Changing a nanobody against a bacterial UPF0033 domain-containing protein, step by step

The target is a UPF0033 domain-containing protein from Bacteria: MKVDRELDLRGEVCPFTFVKSKLIIEQMNIGEVLKVILDYYPSVENVPKSMKEEYQEVLAVKQIGENLWEVYIRKAR
The starting binder, a nanobody numbered straight along its chain: QVQLQESGGGLVQAGGSLRLSCAASGRTSSIGLMGWFRQAPGKEREFVAAIFFSTGSTKYVDSVKGRFTISRDNSKNTVYLEMNSLKPEDTAVYYCGAYGLVKRGGSILGIDEYWGQGTQVTVSS

Folding the sequences together gives this model.
């Protein structure tokens, strides 16, 4: 999967993880993919949910280690 | 390189209103978001509201929806928090925060955080 922007949010908690993700994705072009790195489980639920409410496309949520996740979001709007 | 100055806090009766202001100075062109956060004694800092500069989009914590309104002035260097129907549980130190975009050649390298000193809001019953 092509990734156009990466945002490392390890150490961040809700809702800062969503707020920072939204700040970055608003700077991106439609069709581009943002990868967000998270180590706080409630954000793994909140960020995808909130991005869908923002009409963005959540492509994947992957656990890549103990307490480590990647969320892939395509800018759709 | 960004300084934030809050004002407008004070003591108010339950059901009352206050307007907080946050003026940004310095290298303000990099600011992508400004917002309000609060911390009550013995509690963790809580997100209250934010306004996203590129879209004008706003975000609120559920407990203040319908009561608080964040807005940005025409100069785009000052944000306000209009707080209505205040409750004793709104009592806290309110902090202005800003997220600056770190850019090079059109690429975003990161986010810088800036914080004000805080302003006390006390809501008496």
């Amino acid at each position: 999967m092509k990734v156009d922007r990466e945002l490392d949010l390890r150490g961040e908690v809700c809702p800062f993880t969503f707020v920072k993700s939204k700040l970055i994705i608003e700077q991106m072009n439609i069709g581009e993919v943002l990868k967000v790195i998270l180590d706080y489980y409630p954000s793994v639920e909140n960020v995808p949910k909130s991005m869908k409410e923002e009409y963005q496309e959540v492509l994947a949520v992957k656990q890549i280690g103990e307490n480590l996740w990647e969320v892939y979001i395509r800018k759709a709007r | 390189q960004v300084q934030l100055q809050e004002s407008g806090g004070g003591l108010v009766q339950a059901g009352g209103s206050l307007r907080l202001s946050c003026a940004a100075s310095g290298r303000t062109s990099s600011i992508g978001l400004m917002g309000w956060f609060r911390q009550a004694p013995g509690k963790e800092r809580e997100f209250v509201a934010a306004i996203f500069f590129s879209t004008g989009s706003t975000k609120y914590v559920d407990s203040v929806k319908g009561r608080f309104t964040i807005s940005r002035d025409n100069s785009k260097n000052t944000v306000y928090l209009e707080m209505n129907s205040l409750k004793p549980e709104d009592t806290a130190v309110y902090y202005c925060g800003a997220y600056g975009l770190v850019k090079r050649g059109g690429s975003i390298l990161g986010i810088d955080e800036y914080w004000g000193q805080g302003t006390q809001v006390t809501v008496s019953s």

Every structure and every outcome here comes from a computer model, not an experiment, so read the effects as likely but unverified.

Step 1. Do S54I, in CDR2, and I108V, in CDR3, help or hurt the nanobody's binding to the target?
Result: The pair is predicted to hurt, so the template stays as it was. In the template, Ser54 hydrogen-bonds to the target's Glu26. Ile54 only grazes Glu26 and Gln27. Val108 still rests against the target's Ile24 and Gln27, as Ile108 did. A likely reason is that isoleucine's side chain cannot hydrogen-bond, leaving the charged Glu26 without that partner.

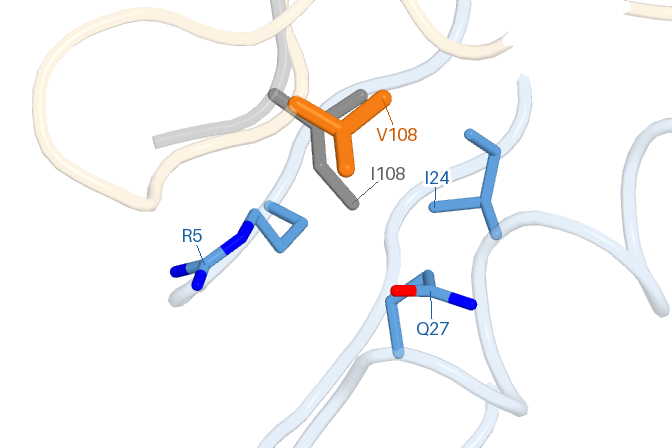
I108V in close-up, old side chain gray and new one orange, with the target's Arg5, Ile24 and Gln27 in blue. Only one of the repeated predictions is pictured each time, with dashes for its possible hydrogen bonds; some don't hold up in repeat predictions, and the text doesn't count them.

Step 2. Does binding rise after L33W, in CDR1, together with F52Y, in CDR2?
Result: No, it is predicted to fall a long way, and the template is unchanged. Leu33 makes light contact with the target's Val19 and Leu23, while Phe52 covers Val19, Lys22, Leu23 and Glu26. With both changes in, the model cannot settle on a reliable placement, so there are no new contacts to interpret. Tryptophan is much larger than leucine and may crowd this spot, but the pair doesn't show which change does the damage.

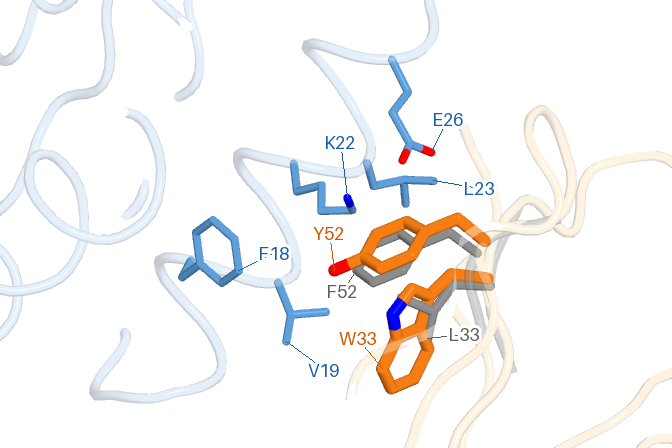
F52Y and L33W in close-up, with the target's Phe18, Val19, Lys22, Leu23 and Glu26.

Step 3. Suppose someone swapped in S57A, in CDR2, and Y99V, in CDR3. Would that be an upgrade for binding?
Result: No, a large downgrade by prediction; the template stays. Ser57 gives up its hydrogen bond to the target's Lys22, since alanine can offer only a slight touch. Tyr99 lies against Val19, Lys20 and Leu23 of the target, but Val99 reaches only Leu23. Nearby, the binder's Glu113 now rests on Lys20 and Ile111 loses Leu23. Valine's smaller side chain probably leaves more of the target uncovered, though the two changes are not separated here.

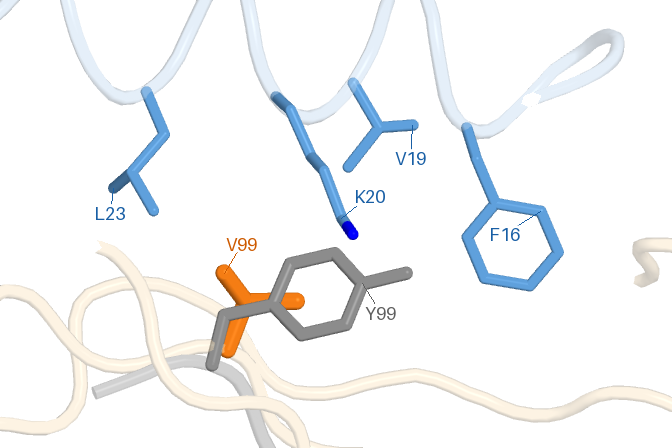
Y99V in close-up, with the target's Phe16, Val19, Lys20 and Leu23.

Step 4. Do L33Y, in CDR1, and S107E, in CDR3, help or hurt binding to the target?
Result: They are predicted to hurt badly, and the template holds. Tyr33 actually sits more firmly against the target's Val19 than Leu33 did. Ser107 had a light touch on the target's Arg5, and Glu107 finds no lasting partner. The binder's Trp115 also gains contact with Phe16. On paper that is a modest reshuffle, and the contacts do not explain so large a drop.

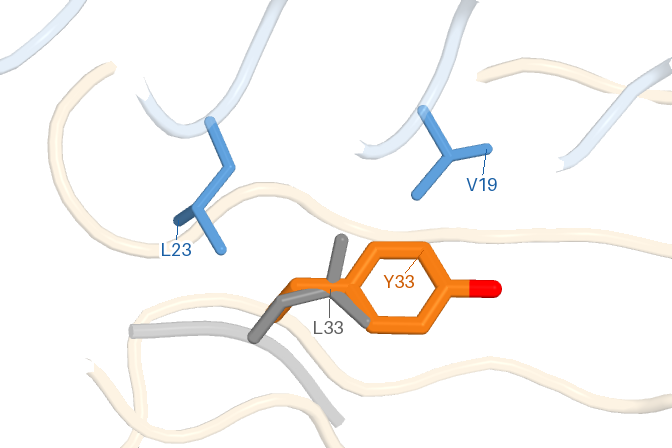
L33Y in close-up, with the target's Val19 and Leu23.

Step 5. Does binding rise after L33R, in CDR1, and E113R, in CDR3?
Result: No, it is predicted to fall sharply, so neither change is kept. Glu113 forms a salt bridge with the target's Lys20, although it also sits close to Glu12, which carries the same charge. With both arginines in place, the model gives no dependable placement. Arg113 would probably repel Lys20 where Glu113 attracted it, but Arg33 arrives at the same time and may share the blame.

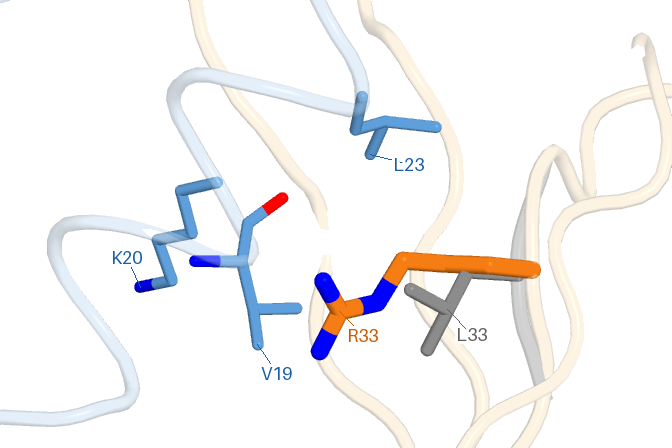
L33R laid onto the earlier design's pose, with the target's Val19, Lys20 and Leu23.

Step 6. Suppose someone swapped in L101E and I108K, both in CDR3. Would that be an upgrade for binding?
Result: Yes, an upgrade by prediction, and both changes enter the template. Leu101 lay against the target's Leu23 and Gln27; Glu101 touches Ile24 instead. Ile108 lay against Ile24 and Gln27, while Lys108 turns up beside Glu6. Around them, Ser54 hydrogen-bonds to the backbone of Glu26, Ser107 forms a backbone-to-backbone hydrogen bond with Glu6, and Leu109 meets Arg5. Tyr99 lets go of Leu23. The opposite charges of Lys108 and Glu6 plausibly help, but the gain belongs to the pair.

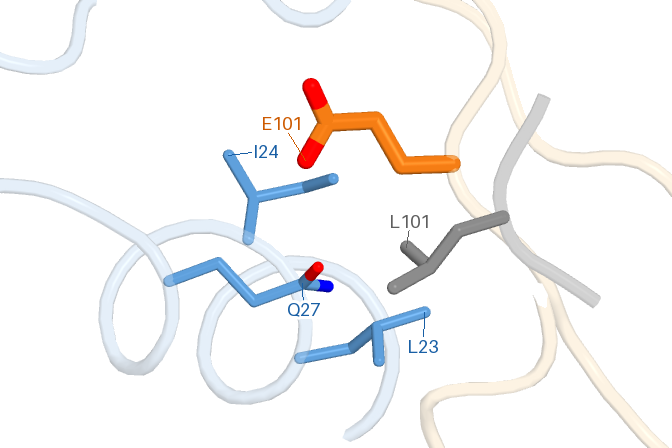
L101E in close-up, with the target's Leu23, Ile24 and Gln27.

Step 7. Do T55S, in CDR2, and E101V, in CDR3, help or hurt binding to the target?
Result: They are predicted to help, and both are carried forward. Ser55 keeps the hydrogen bond that Thr55 made to the target's Glu26, but not the extra contact alongside it. Glu101 touched only Ile24, whereas Val101 reaches Leu23, Ile24 and Gln27. Tyr99 recovers Leu23, and Ser54 loses its hydrogen bond to the backbone of Glu26. An uncharged, greasy valine likely suits Leu23 and Ile24 better than glutamate does, though T55S may contribute too.

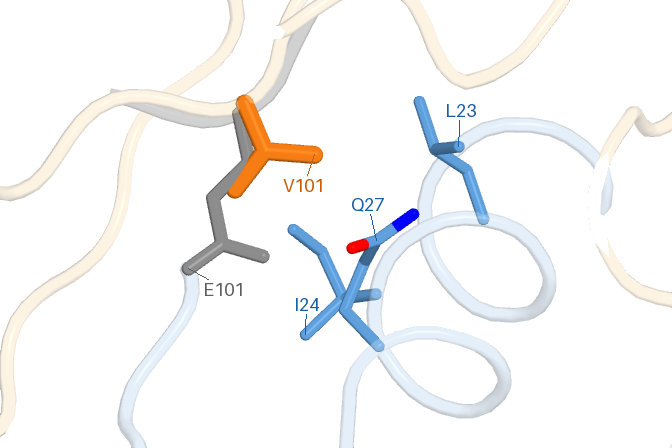
E101V in close-up, with the target's Leu23, Ile24 and Gln27.

Step 8. Does binding rise after F52Y, in CDR2, and V101F, in CDR3?
Result: No, it is predicted to fall, and the template stays. Tyr52 gains a hydrogen bond to the backbone of the target's Val19 and keeps Lys22, Leu23 and Glu26, but no longer covers Val19 itself. Phe101 holds on to Ile24 and Gln27 while losing Leu23. The lost hydrophobic contact may outweigh the added hydrogen bond; which change matters more is not resolved.

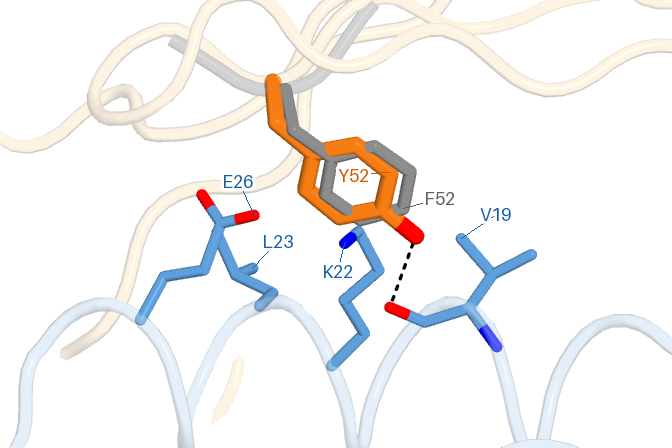
F52Y in close-up, with the target's Val19, Lys22, Leu23 and Glu26.

Step 9. Suppose someone swapped in F52D, in CDR2, and V101K, in CDR3. Would that be an upgrade for binding?
Result: No, a large downgrade by prediction, with nothing carried over. Each newcomer finds an opposite charge: Asp52 pairs with the target's Lys22, and Lys101 with Glu26 while also touching Leu23 and Gln27. But the whole binder shifts. Ser55 loses Glu26, Ser57 loses Lys22, and Ser107 loses its backbone bond with Glu6. New contacts from Leu33 to Val19, Tyr99 to Phe16 and Leu109 to Gln27 do not make up for it. Two salt bridges are probably a poor trade for the hydrophobic cover that Phe52 gave.

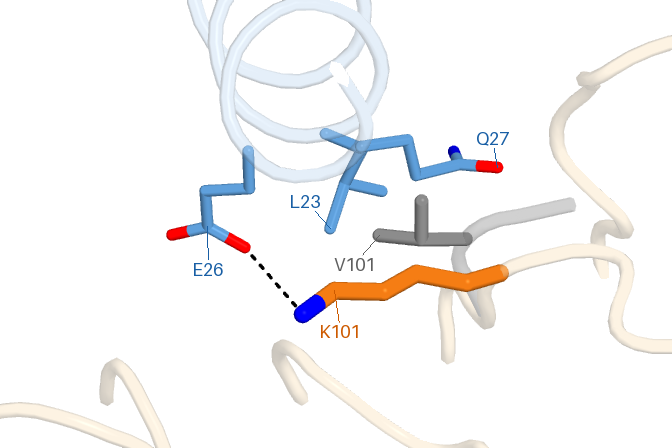
V101K with the old binder laid onto the new pose, and the target's Leu23, Glu26 and Gln27.

Step 10. Do S55R, in CDR2, and Y99H, in CDR3, help or hurt binding to the target?
Result: They are predicted to hurt, and the template is kept. Ser55 hydrogen-bonds to the target's Glu26; Arg55 loses that bond and ends up near Arg77, another positive charge. Tyr99 covers Val19, Lys20 and Leu23, whereas His99 moves over to Phe16. Leu33 picks up Val19. Repulsion between the two arginines is a likely part of the cost, with the share due to Y99H left open.

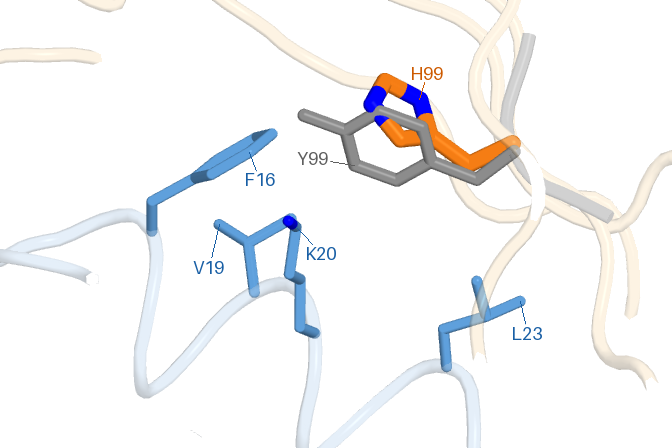
Y99H in close-up, with the target's Phe16, Val19, Lys20 and Leu23.

Step 11. Does binding rise after G32L, in CDR1, and S57H, in CDR2?
Result: No, it is predicted to stay about flat, so the template does not change. Leu32 makes fuller contact with the target's Leu23 and Gln27, which Gly32 only brushed. His57 keeps the hydrogen bond to Lys22 and lies against it as well. Meanwhile Tyr99 swaps Val19, Lys20 and Leu23 for Phe16, and Leu33 gains Val19. The losses at Tyr99 may cancel the local gains.

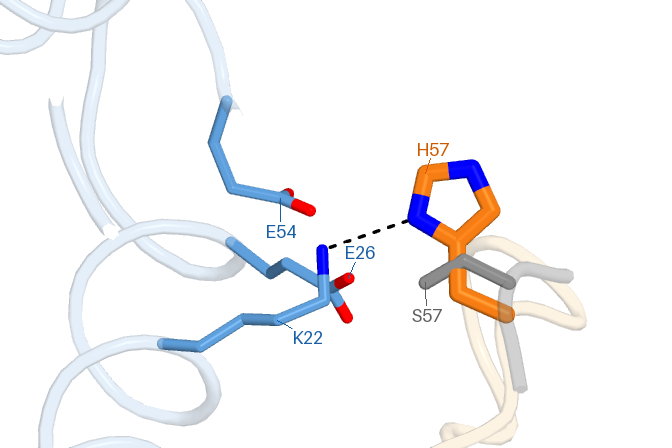
S57H in close-up, with the target's Lys22, Glu26 and Glu54.

Step 12. Suppose someone swapped in S55R, in CDR2, and G110W, in CDR3. Would that be an upgrade for binding?
Result: No, a large downgrade by prediction, and the template stands. Arg55 again gives up the hydrogen bond to the target's Glu26 and sits near the like-charged Arg77. Gly110 had a faint touch on Leu7, while the bulky Trp110 finds no steady contact. Lys108 also comes away from Glu6. Like charges probably count against Arg55 here too, but how much G110W adds cannot be read from the pair.

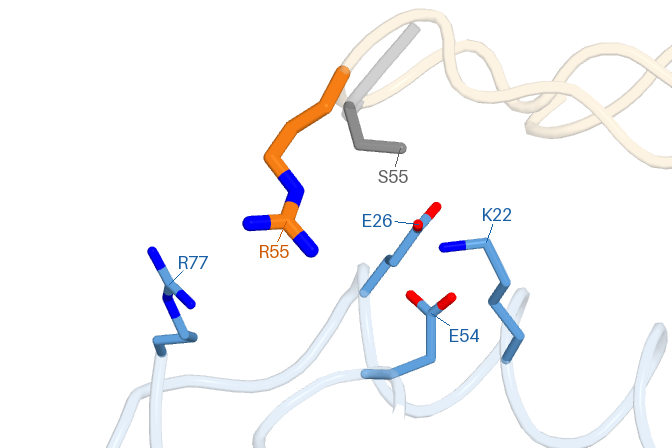
S55R in close-up, with the target's Lys22, Glu26, Glu54 and Arg77.

Step 13. Do S57A, in CDR2, and Y99F, in CDR3, help or hurt binding to the target?
Result: Neither; the prediction is about level, and the template remains. Ala57 loses the hydrogen bond to the target's Lys22. Phe99 leaves Val19, Lys20 and Leu23 for Phe16, and Leu33 gains Val19. S57A also featured in step 3, beside Y99V, where the predicted loss was large. Phenylalanine keeps the aromatic bulk that valine lacks, which may be why this pairing is tolerated, although the templates differ.

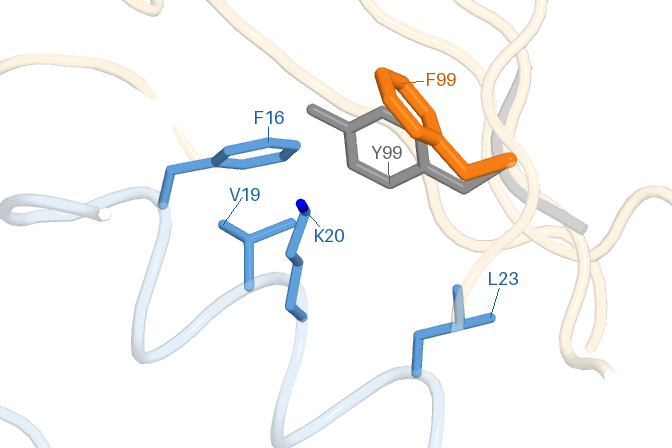
Y99F in close-up, with the target's Phe16, Val19, Lys20 and Leu23.

Step 14. Does binding rise after F52I, in CDR2, and L109V, in CDR3?
Result: No, it is predicted to stay roughly flat, and neither change is kept. Ile52 still covers the target's Lys22 and Leu23 but misses Val19 and Glu26. Val109 keeps Ile24 and the backbone bond with Glu6, trading Arg5 for Leu7. Leu33 gains Phe16 and Val19, and Ser54 bonds to Glu26. Against that, Ser57 loses Lys22, Lys59 loses Phe18 and Tyr99 loses Val19. Gains and losses seem to balance.

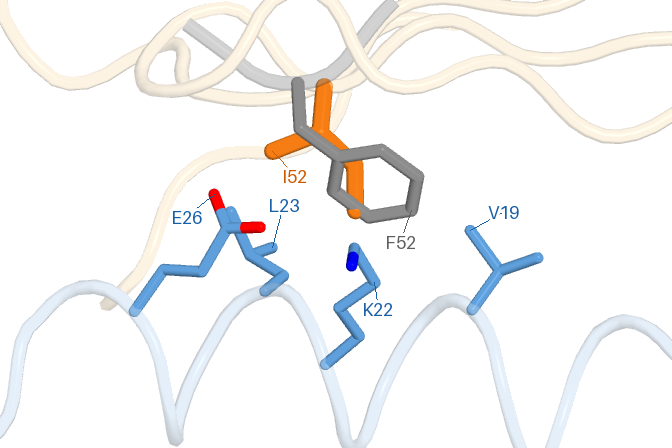
F52I in close-up, with the target's Val19, Lys22, Leu23 and Glu26.

Step 15. Suppose someone swapped in F52W, in CDR2, and L109V, in CDR3. Would that be an upgrade for binding?
Result: Yes, an upgrade by prediction, and both changes join the template. Trp52 keeps all of Phe52's contacts, with the target's Val19, Lys22, Leu23 and Glu26, and adds a hydrogen bond to the backbone of Val19. Val109 behaves as it did in step 14. Leu33 gains Val19, Ser57 loses Lys22, and Lys103 comes near the like-charged Arg5. Since step 14 had the same template and the same L109V, the difference between them points to tryptophan over isoleucine at 52, probably for its larger aromatic surface.

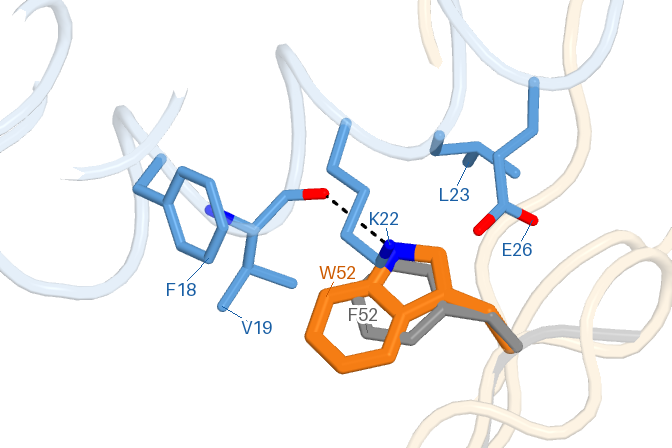
F52W in close-up, with the target's Phe18, Val19, Lys22, Leu23 and Glu26.

Step 16. Do I31V, in CDR1, and V101E, in CDR3, help or hurt binding to the target?
Result: Neither, by prediction, so the template is untouched. Residue 31 has no steady contact before or after. Glu101 forms a salt bridge with the target's Arg5 and keeps Ile24 and Gln27, but loses Leu23. Val109 gains Arg5, while Phe47 drops Phe16 and Val19, and Tyr99 drops Val19. The new charge pair may simply pay for the hydrophobic contact lost.

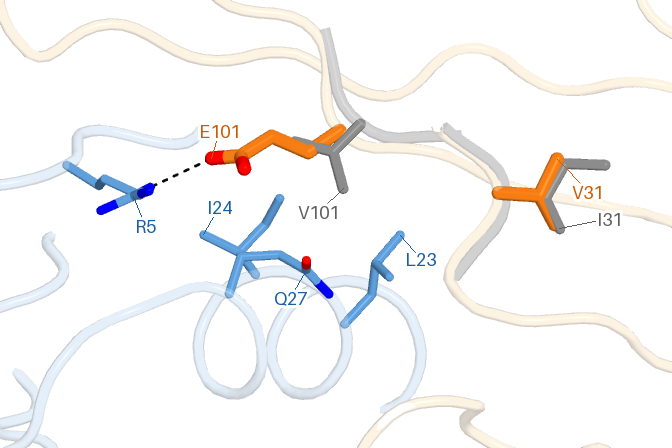
V101E and I31V in close-up, with the target's Arg5, Leu23, Ile24 and Gln27.

Step 17. Does binding rise after S30Q, in CDR1, and S54N, in CDR2?
Result: No, it is predicted to hold about level, and the template stays. Residue 30 has no steady contact either way. Asn54 hydrogen-bonds to the backbone of the target's Glu26 and rests against it, where Ser54 had only a light touch. Tyr99 loses Val19, which may offset that gain.

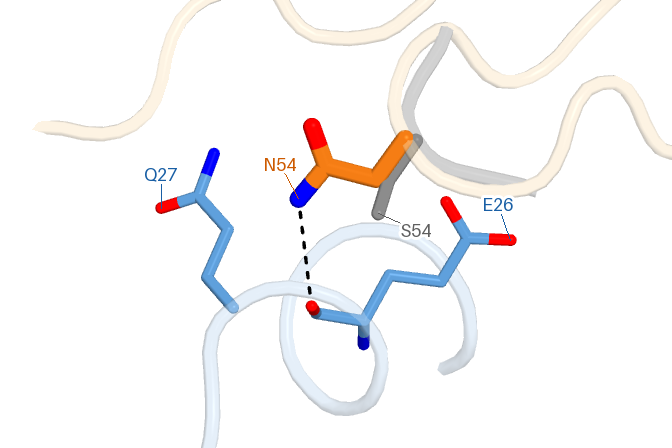
S54N in close-up, with the target's Glu26 and Gln27.

The best design overall is therefore the one from step 15. It differs from the start by F52W, T55S, L101V, I108K and L109V, and is predicted to bind far better than the start.
The final nanobody: QVQLQESGGGLVQAGGSLRLSCAASGRTSSIGLMGWFRQAPGKEREFVAAIWFSSGSTKYVDSVKGRFTISRDNSKNTVYLEMNSLKPEDTAVYYCGAYGVVKRGGSKVGIDEYWGQGTQVTVSS

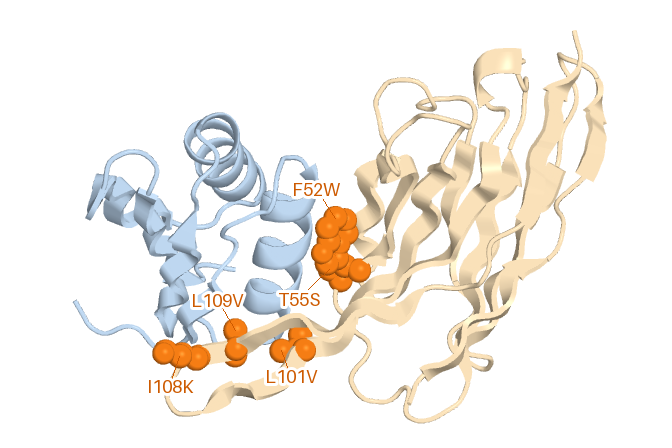
The whole final complex, target pale blue and binder pale orange, with the side chains that differ from the start as orange spheres.

What does this target want from a binder? The predictions favor a broad hydrophobic contact on its helices, around Val19, Leu23 and Ile24, with polar groups at the edges. Position 52 is central: a large aromatic does best there, tryptophan above all, while aspartate came with a steep loss. Position 101 favors a modest hydrophobic residue such as valine; glutamate is workable, and lysine and phenylalanine appeared only in losing pairs. Position 99 seems to want an aromatic ring, tyrosine or phenylalanine, rather than valine or histidine.

Leucine looks best left alone at 33, since tryptophan, tyrosine and arginine all came with large losses, though never on their own. Near Glu26, small polar residues suit 54 and 55; avoid isoleucine at 54 and arginine at 55, which lands near Arg77. Position 57 is more forgiving. Along the strand holding Glu6, lysine at 108 and valine at 109 fit the best design, and glutamate at 113 is worth keeping opposite Lys20. Most changes were tried in pairs, so treat these as leanings rather than rules.